A helical minibinder against an IclR family transcriptional regulator

An arginine stands out from the largely hydrophobic helical surface of this site, paired with two aspartates of the starting binder. It belongs to an IclR family transcriptional regulator from Eubacteriales, and the binder is a 73-residue design of two helices. Every structure and outcome described here is a computational prediction, and none comes from an assay.

Target sequence: MRLKEKTHRKFVEFFEKISSMYQGKDFELAYSDIQRETGAASVTLKRAIQALAEDGVIEVQPGRNSRYARFRYLLAAPDIEETPLDASAAETQDSETPSAEESARFGEVFESMTEDVRELTQLVDHLKRRVRNQEMAIALLQDRLAEIEDKLRKH

Starting binder: SEIERNFRAIKPALANIMRKLSQLIAAHAGKTPMSMPEQQRMAKSIFSDIDKAERMLDAQDRLIAEAMRALHN

In silico complex, binder last:
């Protein structure tokens, strides 16, 4: 066991809680959010995620960027397996439900992309301001240099 | 002049990020054909490019602050 028992339990409880909120479906989290909620250092976080994946508690895949990763909590429910062939359940029930589930899943992915676009737009606006601020700082630096040169020449 | 050379790299990086974001926005709005997996890949690319640009700006901020201190003696 590479993790202390308290740390392992903390991470299991965290991922279980989030998985419950997503009804057993996979979900995407920022590494910084996980660190904040668990209190773990970045090295400990990496080891904890790897340990939980090795134990079969979670499945980890790359997220939308290096700050994010996708997780699936594997200890929760059989619907993660997707009931080997939902055909038997669909056969006993009205099969019109699969169409509604596909529409709901598409809506979730679409809303996730909408949030990504909104976040990206805000980040780009912030980046534009930083670039403009640096341009102004460079101009100020150049003005200061010119003042010094004028002083040296006008003696 | 090191500060100016580095800033010259930052402006094209910003322009490229803005171009990619415009393409993603158009695709998300349904104005151009792009599958959802392709949109997801482009979003990842833009997030990564922004991270790189912010690191460049962080390094620049340190150089500018150092130069300003040197000139205020």
């Amino acid at each position: 066991m590479r993790l202390k028992e308290k740390t392992h339990r903390k991470f299991v409880e965290f991922f279980e809680k989030i998985s419950s909120m997503y009804q057993g479906k996979d979900f995407e989290l920022a590494y910084s959010d996980i660190q904040r909620e668990t209190g773990a250092a970045s090295v400990t976080l990496k080891r904890a995620i790897q340990a939980l994946a090795e134990d079969g508690v979670i499945e980890v895949q790359p997220g939308r960027n290096s700050r994010y990763a996708r997780f699936r909590y594997l200890l929760a429910a059989p619907d993660i397996e997707e009931t080997p062939l939902d055909a038997s359940a669909a056969e006993t029930q009205d099969s019109e439900t699969p169409s509604a589930e596909e529409s709901a899943r598409f809506g979730e992915v679409f809303e996730s992309m909408t949030e990504d676009v909104r976040e990206l737009t805000q980040l780009v606006d912030h980046l534009k301001r930083r670039v403009r601020n640096q341009e102004m700082a460079i101009a100020l630096l150049q003005d200061r240099l010119a003042e010094i040169e004028d002083k040296l020449r006008k003696h | 002049s090191e500060i100016e050379r580095n800033f010259r790299a930052i402006k094209p990086a910003l322009a490229n990020i803005m171009r990619k974001l415009s393409q993603l926005i158009a695709a998300h709005a349904g104005k151009t054909p792009m599958s959802m997996p392709e949109q997801q890949r482009m979003a990842k690319s833009i997030f990564s490019d922004i991270d790189k640009a912010e690191r460049m700006l962080d390094a620049q901020d340190r150089l500018i602050a150092e130069a300003m201190r040197a000139l205020h003696n």

The arginine is target R130, and its partners are binder D58 and D61. Both binder helices follow the target from F110 and M113, past L120 and L127, to Q134, I138 and L145. Each variant is made from the best design so far, the parent, and compared with it. Substitutions always refer to the binder.

With H28→L + Q40→K, predicted affinity falls. Leucine keeps the histidine's contacts with target F110, M113, T114 and V117 but cannot hydrogen-bond to T114, while lysine rests on M113 as glutamine did. Either the lost bond or a charge beside the methionine could be responsible.

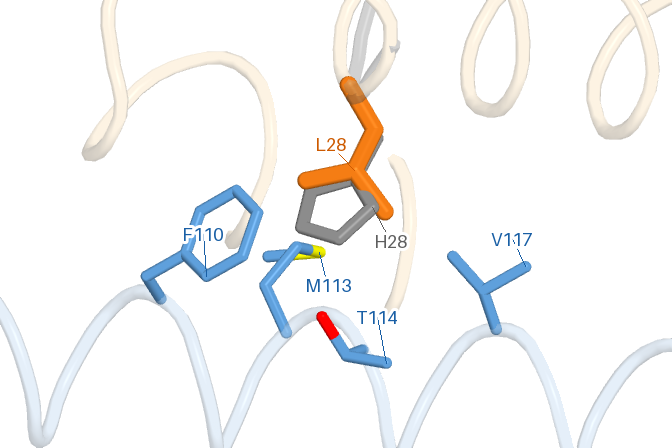
H28→L beside target F110, M113, T114 and V117, with the old side chain gray, the new one orange and target residues blue. In every panel, a dashed line is a polar contact in that particular model; only those that persist from model to model count as bonds in the text.

The variant L21→V + Q39→I is predicted to bind much more weakly. The shorter valine hardly reaches target L120 and V124, which leucine covered. Isoleucine still meets target M113, but binder L24 and M36 lose it. Thinner hydrophobic packing is a plausible cause, and both new side chains are β-branched, which helices tend to disfavor.

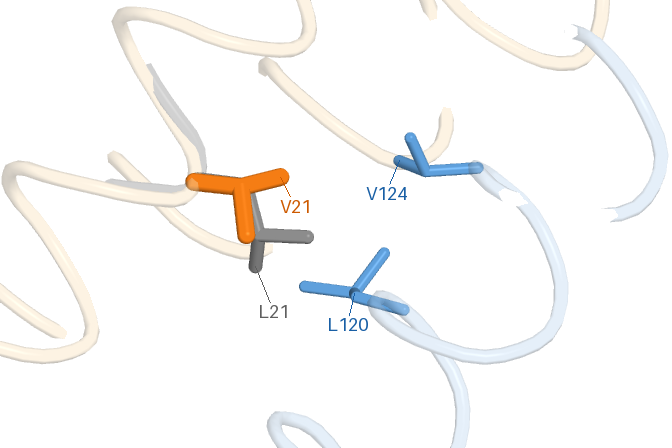
L21→V beside target L120 and V124.

A65→M leaves predicted affinity about level. Neither side chain makes steady contact with the target from this second-helix position, and the parent is retained.

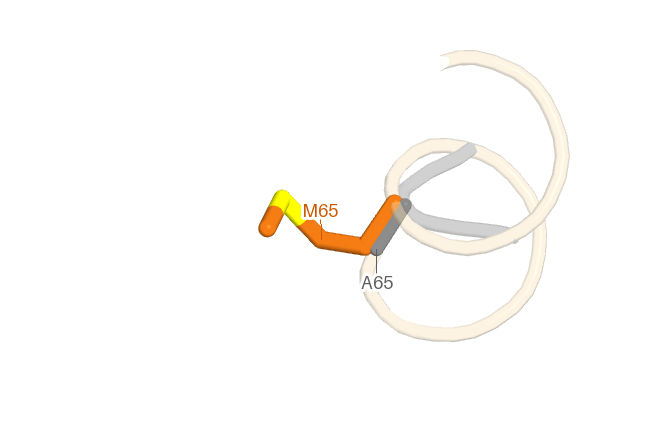
A65→M, with no target residue close enough to draw.

Predicted affinity drops with H28→L + D51→E + R62→K. Leucine again gives up the hydrogen bond to target T114, while positions 51 and 62 have no steady partner before or after. The bond is the visible loss, but its share of the effect is uncertain.

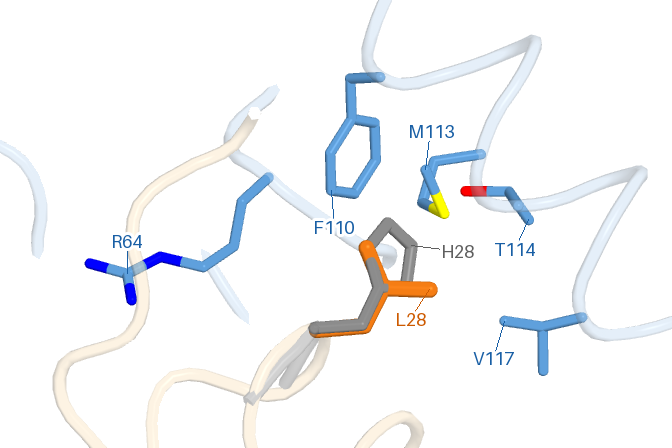
H28→L with target R64, F110, M113, T114 and V117.

K11→N + H28→W + H72→D is also predicted to bind more weakly. Asparagine forfeits the lysine's salt bridge to target E135, while D72 gains one to target R144. Tryptophan preserves the histidine's contacts, hydrogen bond included, yet binder L24 loses target M113 and binder M36 loses target F110, perhaps because the larger ring displaces its neighbors.

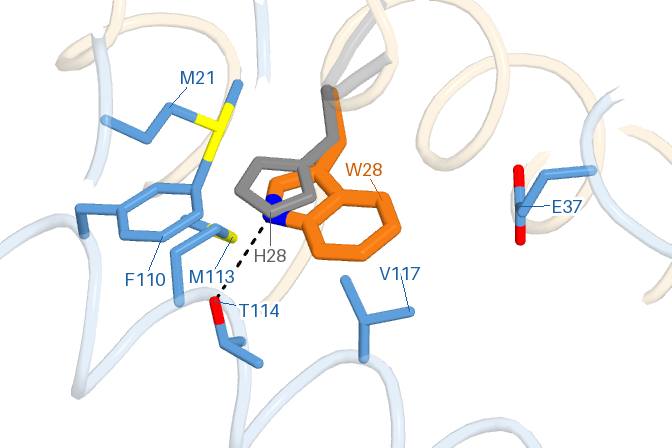
H28→W with target residues including F110, M113, T114 and V117.

For L14→D + D51→N + I64→L, predicted affinity falls. Of the leucine's partners, target L127, K128 and V131, aspartate keeps only V131, and position 51 remains unengaged. L64 holds target Q134 and I138 but loses A137. A carboxylate against hydrophobic surface and reduced coverage at position 64 may both contribute.

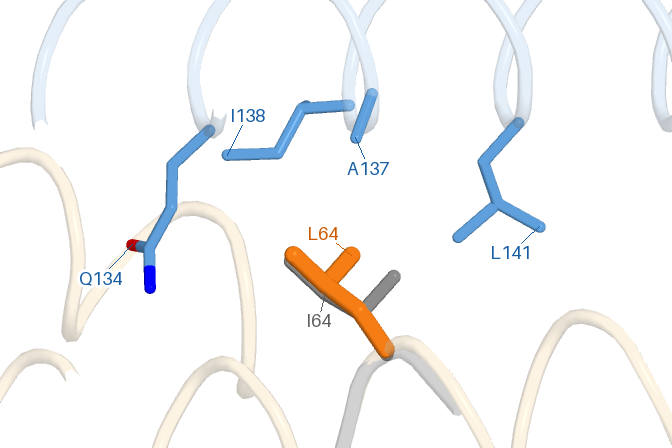
I64→L beside target Q134, A137, I138 and L141.

Q39→L + A65→M lowers predicted affinity. Leucine lies against target M113 as glutamine did, and M65 has no steady partner. Since A65→M alone is neutral, suspicion falls on position 39, although the contacts offer no explanation.

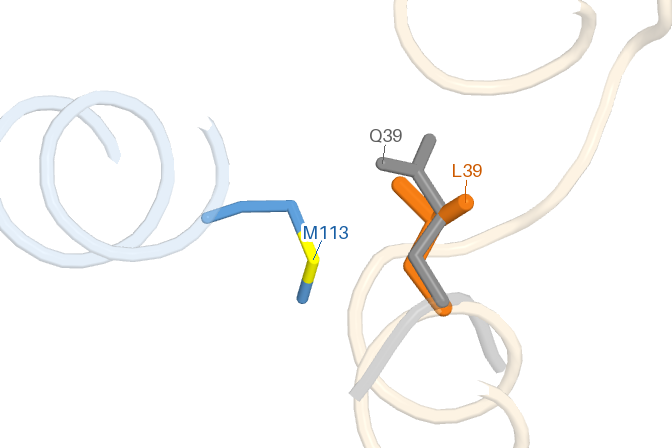
Q39→L beside target M113.

With H28→D + L57→F, predicted affinity falls steeply. Aspartate hydrogen-bonds to target T114 and touches V117 but abandons F110 and M113, a hydrophobic patch ill suited to a charge. Phenylalanine keeps the leucine's contacts with target L127, R130, V131 and Q134, while binder A53 loses L127. This pair cannot separate lost packing from added bulk.

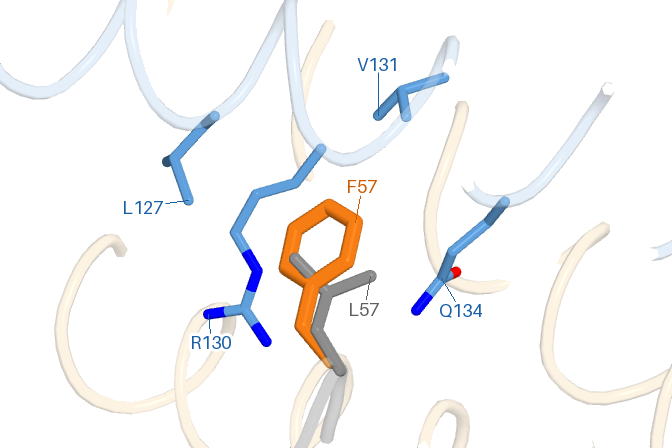
L57→F among target L127, R130, V131 and Q134.

E4→L + D61→T is predicted to bind far more weakly, and the complex can no longer be modelled with confidence. In the parent, E4 hydrogen-bonds to target Q142, and D61 both pairs with target R130 and hydrogen-bonds to Q134. Leucine cannot make the first bond and threonine has no charge for the salt bridge, but the new contacts are unknown.

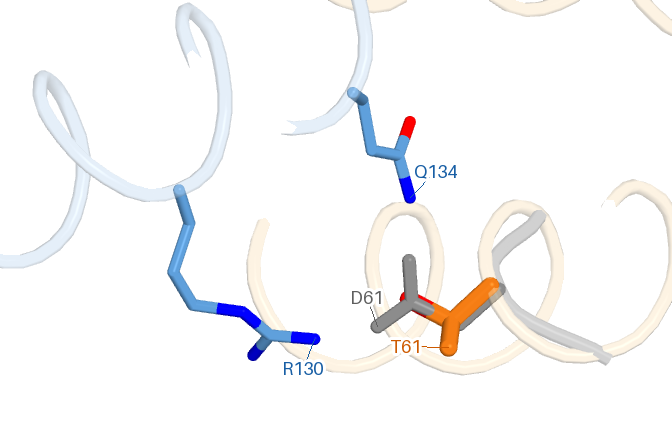
D61→T laid onto the parent's pose, beside target R130 and Q134.

Predicted affinity hardly moves with K11→E + E54→D. Position 11 turns from a salt-bridge partner of target E135 into a like charge beside it, whereas D54 pairs with target R130, which the glutamate only grazed. The effects may cancel, or both may be small. The parent stands.

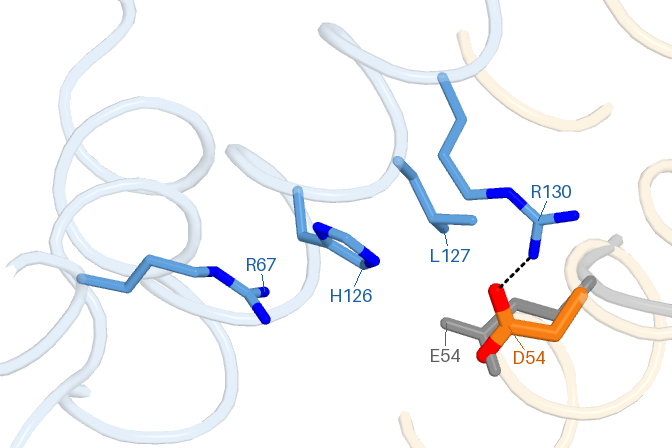
E54→D near target R67, H126, L127 and R130.

D58→N + L71→H likewise leaves predicted affinity about the same and is not kept. Asparagine replaces the salt bridge to target R130 with a hydrogen bond. Histidine gives up the leucine's packing against target R144 and L145, only brushing L141 and I148. Both positions appear fairly tolerant.

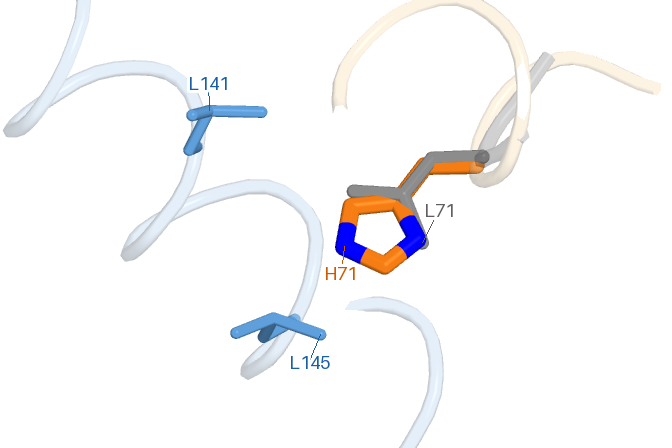
L71→H near target L141 and L145.

With Q60→N + A65→M, predicted affinity rises. The shorter amide keeps its contact with target Q134 and adds a hydrogen bond to it, while M65 still lacks a steady partner. Given that A65→M alone is neutral, the new bond is the likelier source of the gain. Both substitutions enter the parent.

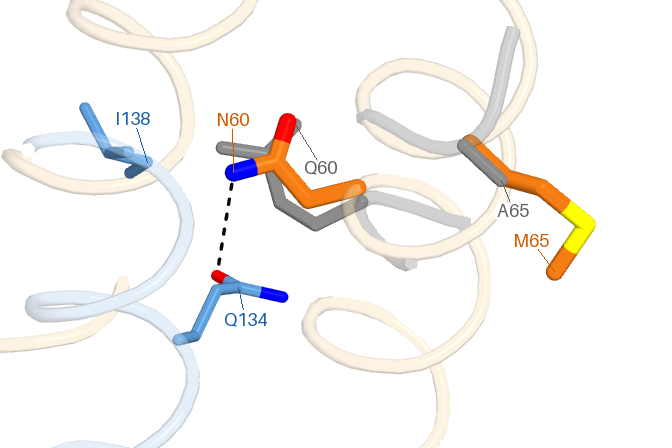
Q60→N + A65→M, with target Q134 and I138.

H28→L + D51→E + I64→M is predicted to bind more tightly, and all three are carried forward. Leucine loses the bond to target T114 but reaches F110, which this parent's histidine misses. E51 forms a salt bridge with R64 in a target loop. Binder M64 extends the isoleucine's contacts, target Q134 and I138, to A137, L141 and the M21 of another target helix. The first two substitutions have already appeared together in a variant predicted to be weaker, which points to the methionine or to the changed background.

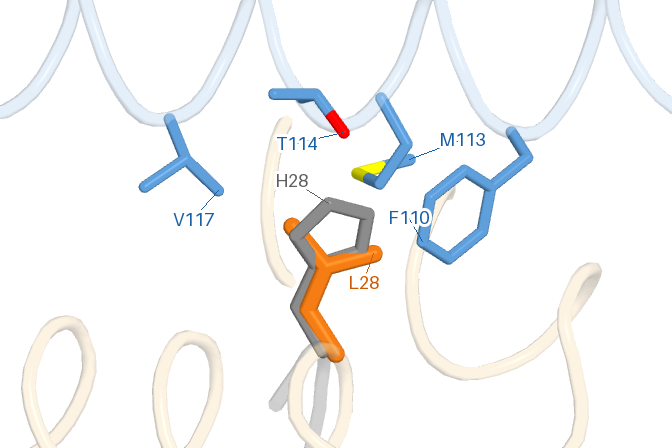
H28→L against target F110, M113, T114 and V117.

E54→N raises predicted affinity again and is adopted. In this parent, the glutamate forms salt bridges with target R64 and R130 but also lies close to target E28. Asparagine still touches R64 and hydrogen-bonds to R130, through its side chain as well as the backbone. Relief from the nearby negative charge apparently outweighs the lost salt bridges.

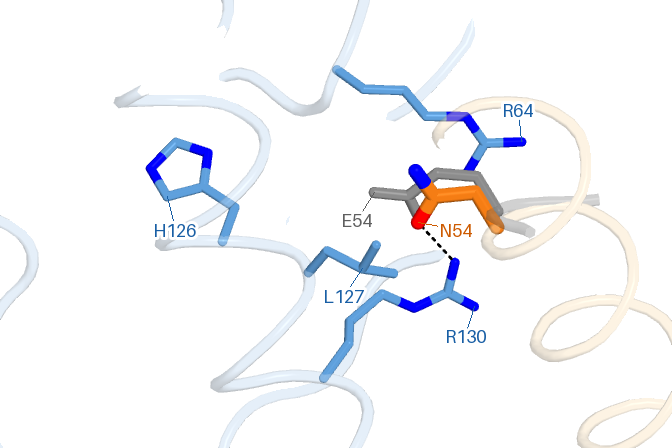
E54→N near target R64, H126, L127 and R130.

When L57→F is made alone, predicted affinity falls sharply. The ring keeps target R130, V131 and Q134 and even adds L127. However, binder N54 loses its backbone bond to R130, binder I50 loses target V124, and binder Q39 loses target M113. Phenylalanine is probably too bulky here and shifts the helix, consistent with the earlier variant that carries it.

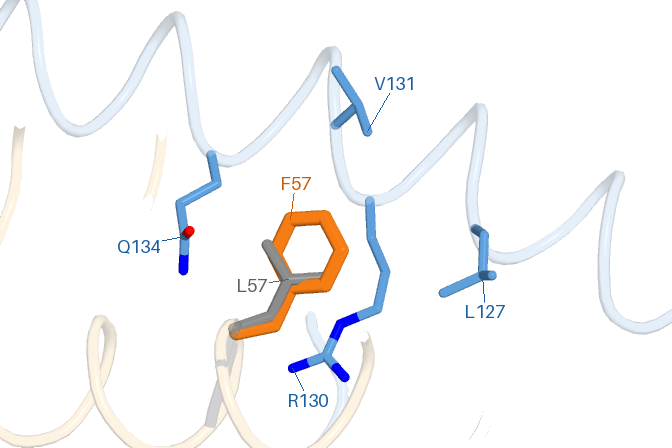
L57→F beside target L127, R130, V131 and Q134.

E4→V has no clear effect on predicted affinity, so glutamate stays. The hydrogen bond to target Q142 disappears, and valine only skims I138 and Q142. That bond seems dispensable, which suggests that D61→T accounts for the earlier collapse of E4→L + D61→T.

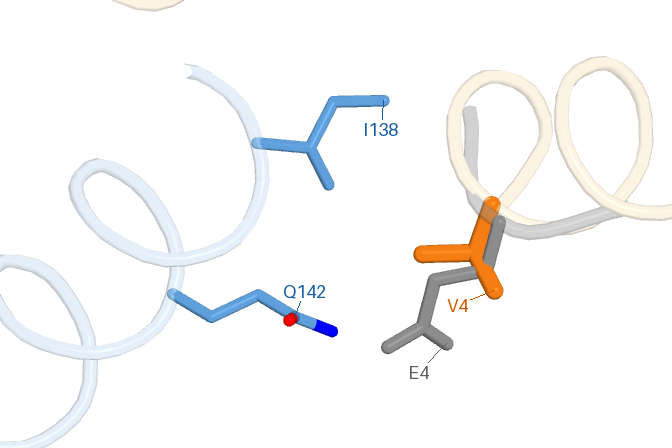
E4→V near target I138 and Q142.

With L14→Q, predicted affinity is essentially unchanged, and leucine is retained. Glutamine loses target L127 but still lies against K128 and V131. A long, neutral side chain evidently suffices, whereas the shorter, charged aspartate kept only V131.

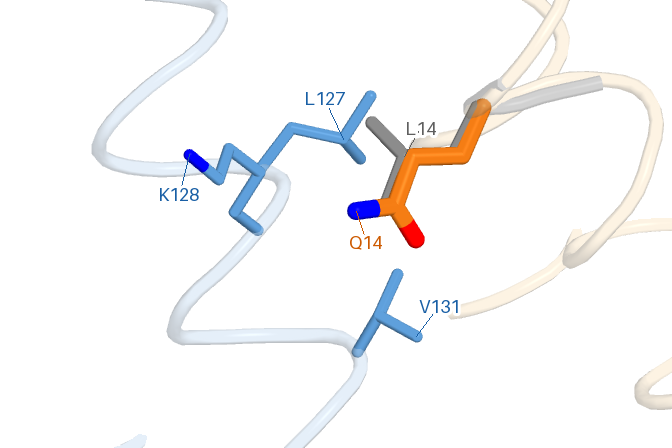
L14→Q beside target L127, K128 and V131.

The reversion M64→I is predicted to bind more weakly. Isoleucine keeps target Q134 and I138 but loses M21, A137 and L141. Binder E51, D61 and M65 also lose contacts with target R64, Y22 and I18, respectively. This isolates a contribution from methionine, whose flexible length plausibly links the main site to the neighboring target surface.

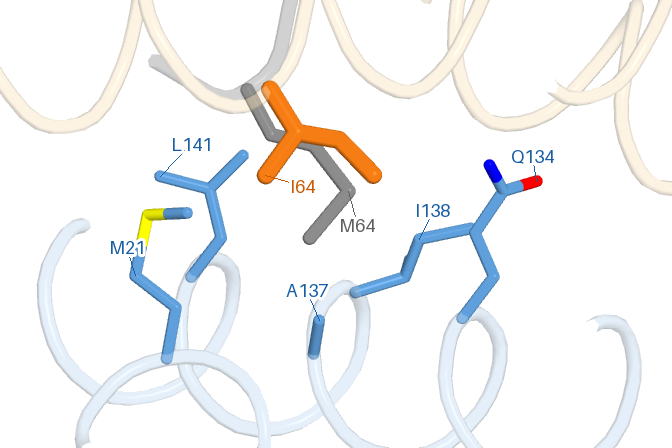
M64→I among target M21, Q134, A137, I138 and L141.

The best design overall carries H28→L + D51→E + E54→N + Q60→N + I64→M + A65→M. It is predicted to bind far more tightly than the starting binder, with a confidently modelled interface.

Final binder: SEIERNFRAIKPALANIMRKLSQLIAALAGKTPMSMPEQQRMAKSIFSDIEKANRMLDANDRLMMEAMRALHN

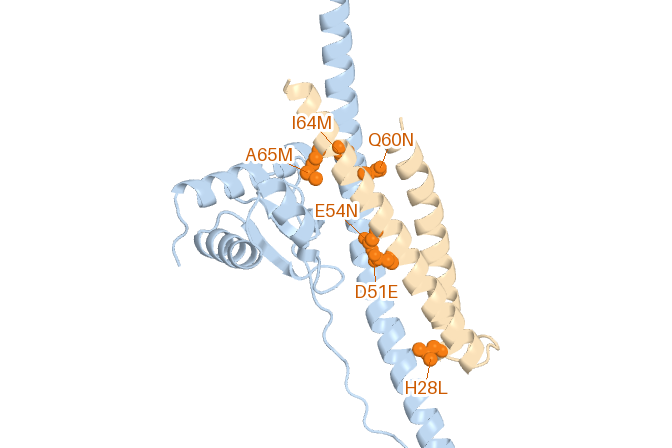
The final complex, with the target pale blue, the binder pale orange and side chains that differ from the start as orange spheres.

The predictions favor a hydrophobic stripe along the target helix, with binder F7, L21 and F47 covering its surface, although F7 and F47 are never varied. Side-chain size matters in both directions. Binder position 57 wants leucine rather than an aromatic ring, position 64 wants the reach of methionine, and position 21 seems to need more than valine offers. At position 28, histidine and leucine both cover the patch around target M113, and neither is shown to be superior on its own.

Around target R130 and Q134, the predictions favor a polar network of aspartate at binder position 61, asparagine at 54 and probably asparagine at 60. Binder positions 4, 14, 58 and 71 tolerate some change. The features to avoid are bulk at position 57, a negative charge at 54 when target E28 is close and, on less direct evidence, loss of the carboxylate at 61, aliphatic replacements for glutamine at 39, and aspartate against the hydrophobic surfaces facing 14 and 28.